A leucine, greasy and branched, sat on a β-strand of the target, the HicB family antitoxin of a type II toxin-antitoxin system from Oceanospirillum. The site around it combined strands with a helical stretch rich in acidic and polar side chains.

Target sequence: MKHKGYLGSVEFDLNQQLLHGKIEAVNDLVTYEAKDIAGLKTAFEEAVDDYLATCEEQGKVPDKPMNGSFNIRIGEELHKKVYLMSLEKGCSINDVIKQSVANYLEGKGRSAQLRIKDDIYLNMENIVSIKWDDECLLIGLNGGHPFYRVFVGEHDVELEAHAGVEVNEFHRIKRQITEYRGQ

The variants ranked here descended from a 65-residue minibinder: SRLDRVLAYLRREYADVRIRERDGEIDVFAYDRDGRLRERYLVKIRERRRRRHATFRLMPLRPMQ

Computed backbone of the complex, before any changes:
């Protein structure tokens, strides 16, 4: 539930047969309760309004709702990198950070699919080993699958599971596997 | 009771929660696993006659000066 930017939780107390919750992300513990959903929404909205009125009475600045603005410290090295990226892309530092956070959060549910070529995908959950040099990447797969080989450039090799890729793609594939495995 | 529900919320975060009533006020004390006092709350219950909600406000223990 949301009201004036504040979020509220919803819980059910089976023993009392009662809906209840609290206002999230505030230092005060503000709870509300009702017998049904419509009543709970009303109780939550009144609890938020009462919290704000109480803060005014006490001369306290209310804790800010989750409105998408907050202060962070990312350190000097990341700050420089984000700034340079903003110049390169022709956008704000804020835009770079927003996109980066969105990508990170989306990546938490990201598929384990690795694109070798437009028509060749591997499931990175099946990778049990990886070995490489400057021109060849050997990918060991579980489940009785053969080794998959990725070469730099075109190699006319009579192997069942292989692909030749451009050097940029070779490094991309290697990077994606090592990042997925935490190396 | 509403107080019991609020204590249940606090017991999710703290190892021990104790109550003291003084002069018509209720103080709530929250301790960590090491027995250290981590938070102190002052109870404020607001009831409205035409409302079916109650607000239980806890003010964190914090010296301002």

All structures and outcomes were computed rather than measured, each effect coming from a comparison of predicted interfaces. Every trial altered the best binder so far, called the template.

Upon Arg2Glu/Arg51Lys, the complex with the target was predicted to form less readily. The first substitution reversed a charge in a binder loop, and the second kept a positive charge on the binder's fourth strand. Neither the start nor the variant could be placed reliably on the target, so contacts offered no explanation.

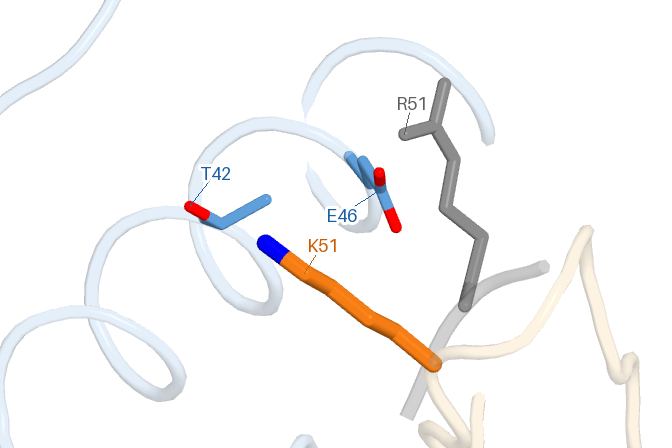
Arg51Lys is shown with the old side chain in gray, the new one in orange, and target Thr42 and Glu46 in blue. Here and below, any dashes link polar atoms that lie close in one sampled model; the text goes by what most predictions agree on, which may be fewer bonds.

With Arg12His, in the binder's first helix, the modelled hold on the target loosened. Histidine is shorter than arginine and mostly uncharged, but the binder's placement was still uncertain, and the loss could not be traced to a contact. The start remained the template.

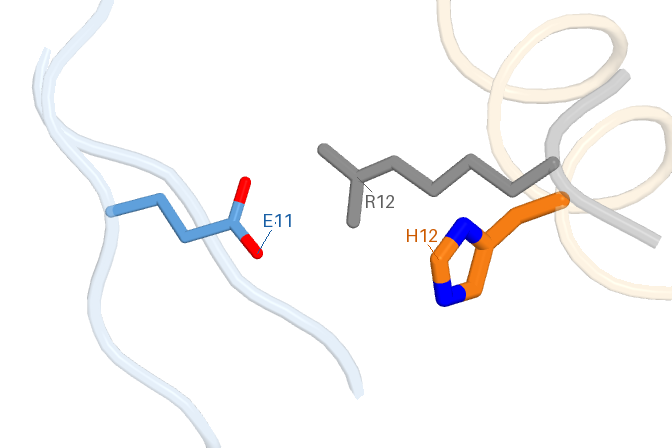
Arg12His is shown with target Glu11.

After Arg50Gly/Phe56Leu, the predicted affinity was far higher, and the binder now took up a defined position. Its Leu56, on the fourth strand, lay against target Leu29 and shared a backbone hydrogen bond with it, as paired strands do. Its Gly50, in a loop, only grazed target Glu33, Ala34 and Lys35. A more flexible loop or a smaller side chain at 56 may have allowed the pairing, but neither substitution was tested alone. Both entered the template.

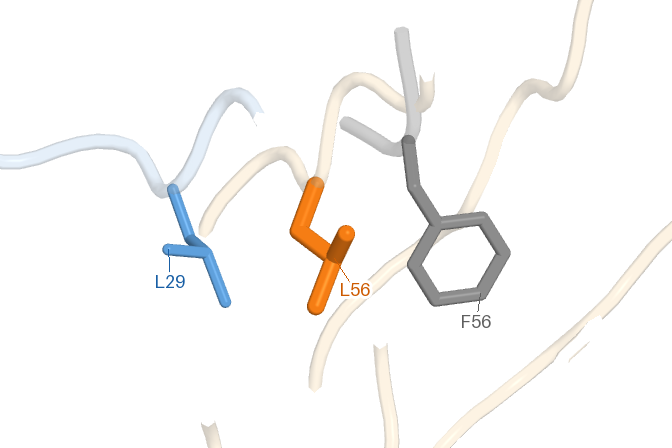
Phe56Leu is shown with target Leu29, the old binder laid onto the new pose.

Upon Val6Pro, in the first helix, the modelled complex formed far more readily. Valine had brushed target Thr31, and proline made similarly faint contact with target Leu29 and Thr31, too small a difference to explain the gain. Proline restricts the backbone, so it may have acted through the shape of the helix. It was carried forward.

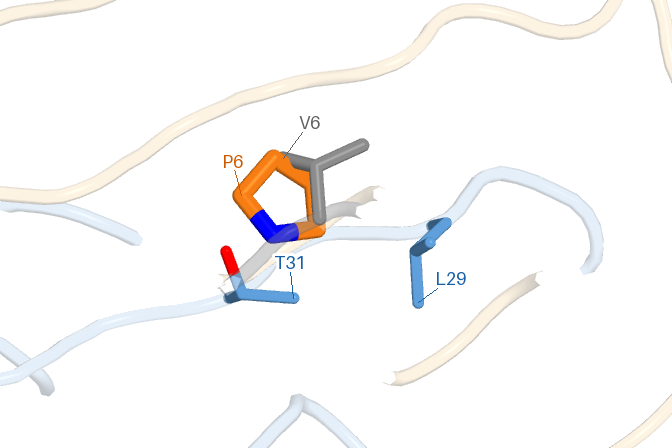
Val6Pro is shown with target Leu29 and Thr31.

With Leu10Trp, farther along that helix, the predicted hold loosened sharply. Both side chains rested against target Leu29, so the much larger indole ring found no new partner. Its bulk probably fitted poorly between helix and target, and the template kept Leu10.

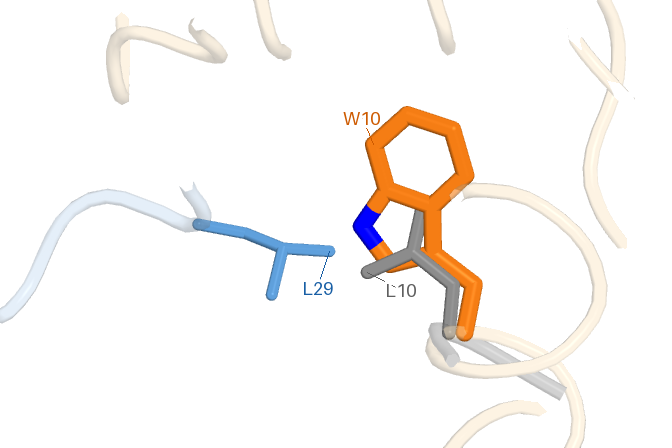
Leu10Trp is shown with target Leu29.

After Arg52Pro, on the fourth strand, the computed affinity was lower. Arginine had leaned on target Glu33 and paired with its backbone, whereas proline made no lasting contact and the binder shifted. Binder Arg5 traded target His20 and Glu33 for Thr31, binder Arg51 left target Gly39, and binder Arg46 reached target Thr54. Proline lacks an amide hydrogen and suits strand pairing poorly, although losing the arginine side chain could also have mattered.

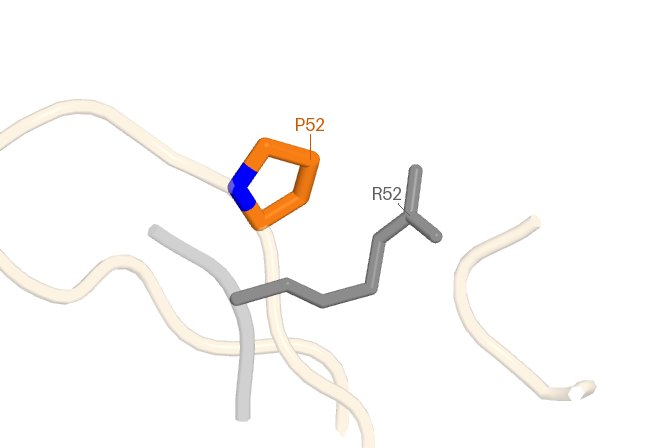
Arg52Pro is shown with the old binder laid onto the new pose and no target residue near enough to draw.

Upon Lys44Arg, on the third strand, the complex was predicted to form about as readily. Lysine had made a salt bridge with target Glu57. Arginine kept it, bridged to target Asp50 as well, and hydrogen-bonded to target Thr54. Polar contacts must compete with water, which may be why the additions earned nothing. Lys44 stayed.

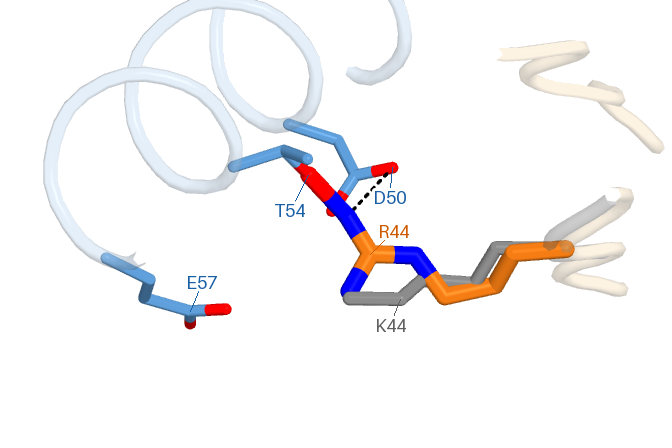
Lys44Arg is shown with target Asp50, Thr54 and Glu57.

With Arg52Ala, the modelled hold loosened. Alanine can donate a backbone hydrogen bond, yet it too lost both pairing and packing with target Glu33. Binder Arg51 came away from target Gly39 and Thr42, and binder Arg5 lost its hydrogen bond to target His20, while new packing elsewhere failed to compensate. This suggested that the arginine side chain itself helped seat this end of the strand, and it was retained.

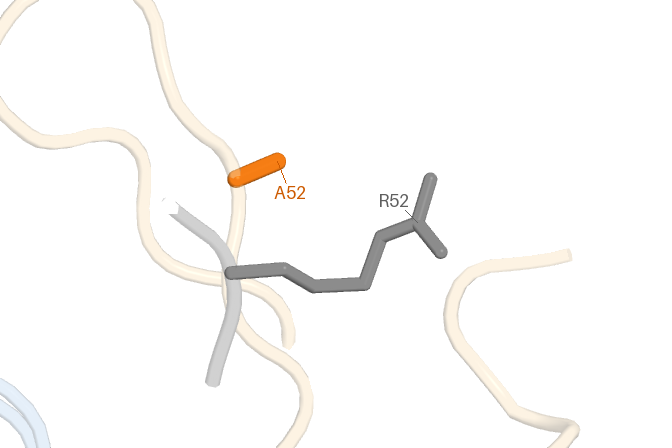
Arg52Ala is shown with the old binder overlaid on the new pose and no target residue within drawing range.

After Arg52Val/Arg57Leu, both on the fourth strand, the expected affinity was about the same. Valine also gave up the contacts with target Glu33. Binder Arg57 had touched target Asp28 and Gln58, hydrogen-bonding to the latter; leucine lost that bond but spread across target Asp28, Tyr51, Thr54, Gln58 and Lys60. A loss and a gain may have cancelled, though this trial alone could not separate them. Neither substitution was kept.

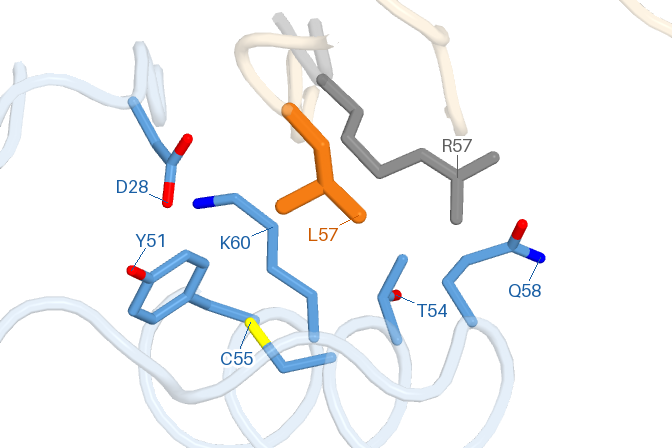
Arg57Leu is shown with target Asp28, Tyr51, Thr54, Cys55, Gln58 and Lys60.

Upon Tyr41Phe/His53Met, the modelled complex formed about as readily. Binder position 41, on the third strand, had no persistent target contact with either ring. On the fourth strand, His53 had nestled against target Tyr32, Glu46, Ala47 and Asp50, and methionine covered much the same patch, exchanging Asp50 for Ala43. The patch seemed to accept either side chain, and the template was unchanged.

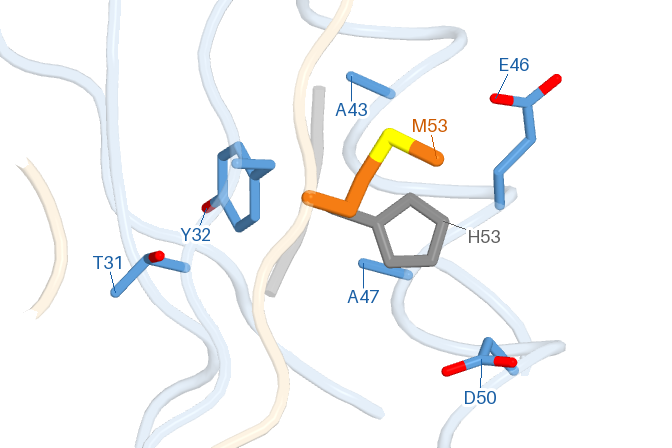
His53Met is shown with target Thr31, Tyr32, Ala43, Glu46, Ala47 and Asp50.

With Arg57Leu alone, the predicted hold tightened. Leucine again gave up the hydrogen bond to target Gln58, but kept packing there and at Asp28 while adding target Tyr51, Thr54 and Cys55. Binder Thr55 also settled onto target Tyr51 and Thr54, and binder Leu42 onto target Gln58. This face of the target helix apparently preferred a compact nonpolar group to a long charged one. Leu57 joined the template, and its gain implied that Arg52Val had been a cost in the earlier pair.

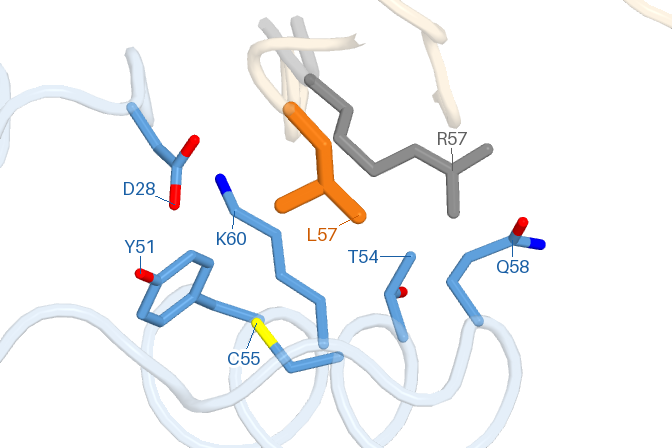
Arg57Leu is shown among target Asp28, Tyr51, Thr54, Cys55, Gln58 and Lys60.

After Arg51Phe, on the fourth strand, the computed affinity was essentially the same. Arginine had lain along target Gly39, Thr42 and Ala43 and formed a salt bridge with Glu46. Phenylalanine turned instead to target Glu33, Ala34 and Lys35. Binder Arg52 lost its grip on target Glu33, while binder Arg46 gained polar contacts with target Thr54 and Glu57. The rearrangement looked like an even trade and was not adopted.

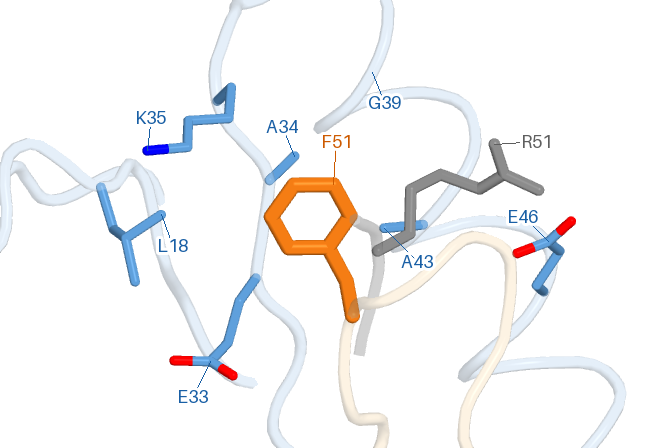
Arg51Phe is shown with target residues including Glu33, Ala34, Lys35 and Glu46.

Upon Pro6Gln, the complex was predicted to form less readily. Glutamine hydrogen-bonded to target Thr31, which proline had only skimmed. Although other contacts appeared, packing was lost between binder Arg5 and target Glu33, binder Thr55 and target Thr54, and binder Leu57 and target Cys55. Proline's effect on the backbone was perhaps worth more than the new bond, and it stayed.

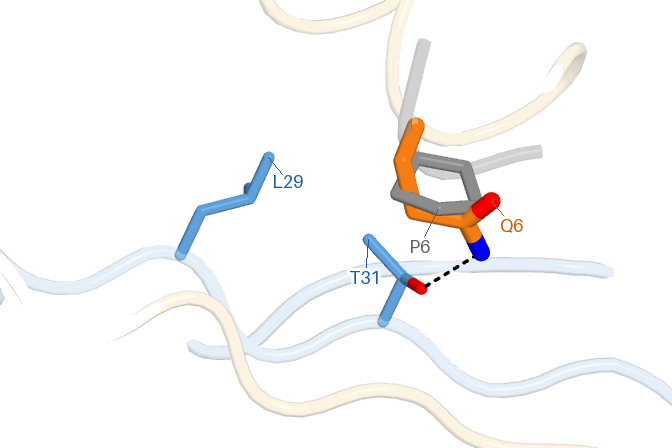
Pro6Gln is shown with target Leu29 and Thr31.

With Pro6Asn, the modelled hold loosened as well. The shorter amide pressed against target Thr31 and hydrogen-bonded to both its backbone and its side chain. Amid other shifts, binder Arg5, Leu42 and Arg51 lost packing with target Glu33, Gln58 and Gly39, respectively. Both amides engaged Thr31 more directly than proline and still ranked below it, supporting a structural role for Pro6.

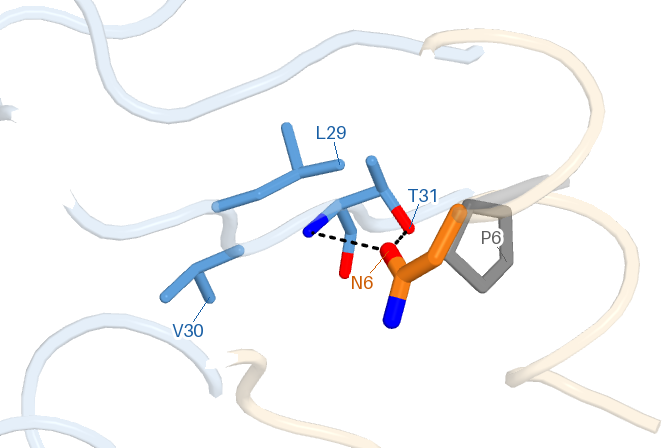
Pro6Asn is shown with target Leu29, Val30 and Thr31.

After Ala54His/Leu56Trp, the predicted affinity was lower. These fourth-strand positions kept their backbone hydrogen bonds to target Thr31 and Leu29, respectively, and tryptophan still lay on Leu29. However, binder Tyr9 lost its packing on that leucine, as did binder Arg5 on target Glu33, despite gains along the target helix. The larger side chains may have crowded the binder's helix, though neither could be blamed individually. Both were dropped.

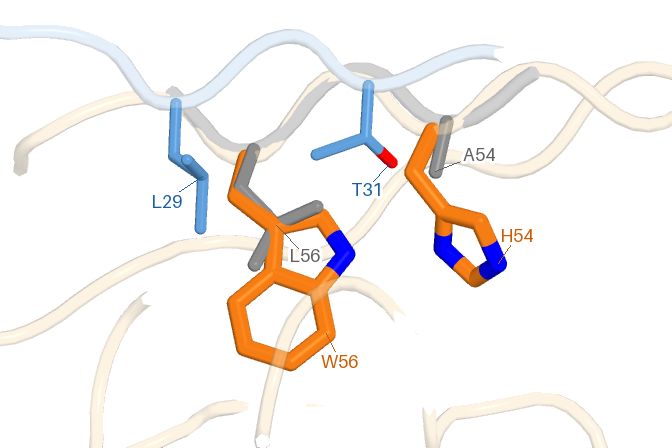
Ala54His/Leu56Trp is shown with target Leu29 and Thr31.

Upon Lys44Arg, now in the template carrying Leu57, the modelled complex formed about as readily. Here lysine had scarcely reached target Thr54, and arginine made a salt bridge with target Glu57. An added charge pair at this position again brought no clear benefit, so lysine remained.

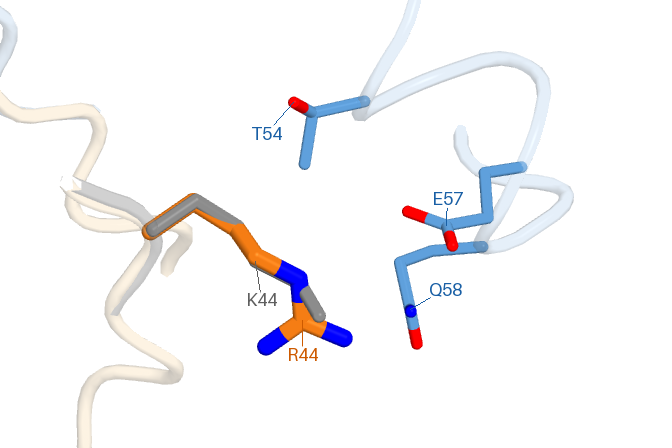
Lys44Arg is shown with target Thr54, Glu57 and Gln58.

The best design of the series carried Val6Pro/Arg50Gly/Phe56Leu/Arg57Leu. Its predicted binding ranked far above that of the start, and its interface was modelled with confidence.

Final sequence: SRLDRPLAYLRREYADVRIRERDGEIDVFAYDRDGRLRERYLVKIRERRGRRHATLLLMPLRPMQ

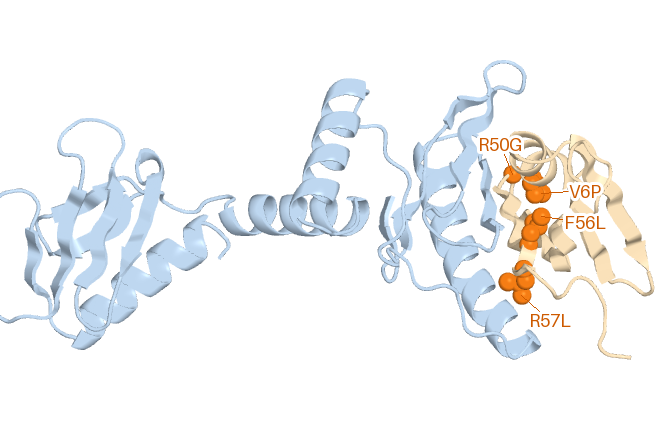
The whole final complex is shown with the target in pale blue, the binder in pale orange, and side chains that differ from the start as orange spheres.

The predictions favored a binder that paired a strand with the target's own, joining the backbones of binder Arg52, Ala54 and Leu56 to target Glu33, Thr31 and Leu29. Arginine was preferred at 52, where it also formed a salt bridge with target Glu33. The intervening side chains faced the target helix. There, leucine at binder position 57 suited the surface around target Tyr51, Thr54 and Cys55, while binder positions 51 and 53 tolerated phenylalanine and methionine, respectively.

The binder's first helix supplied much of the remaining interface. Its Tyr9 and Leu10 joined Leu56 around target Leu29, its Arg5 formed salt bridges with target Asp13 and Glu33, and its Arg12 paired with target Glu11. Proline was favored at binder position 6 despite hardly meeting the target.

The predictions argued against tryptophan at binder position 10, bulky rings at 54 and 56 together, amides at 6, histidine at 12, and proline, alanine or probably valine at 52. They favored an intact strand pairing and moderately sized nonpolar side chains at 10, 56 and 57, and gave no reward for extra polar contacts at 6 or 44.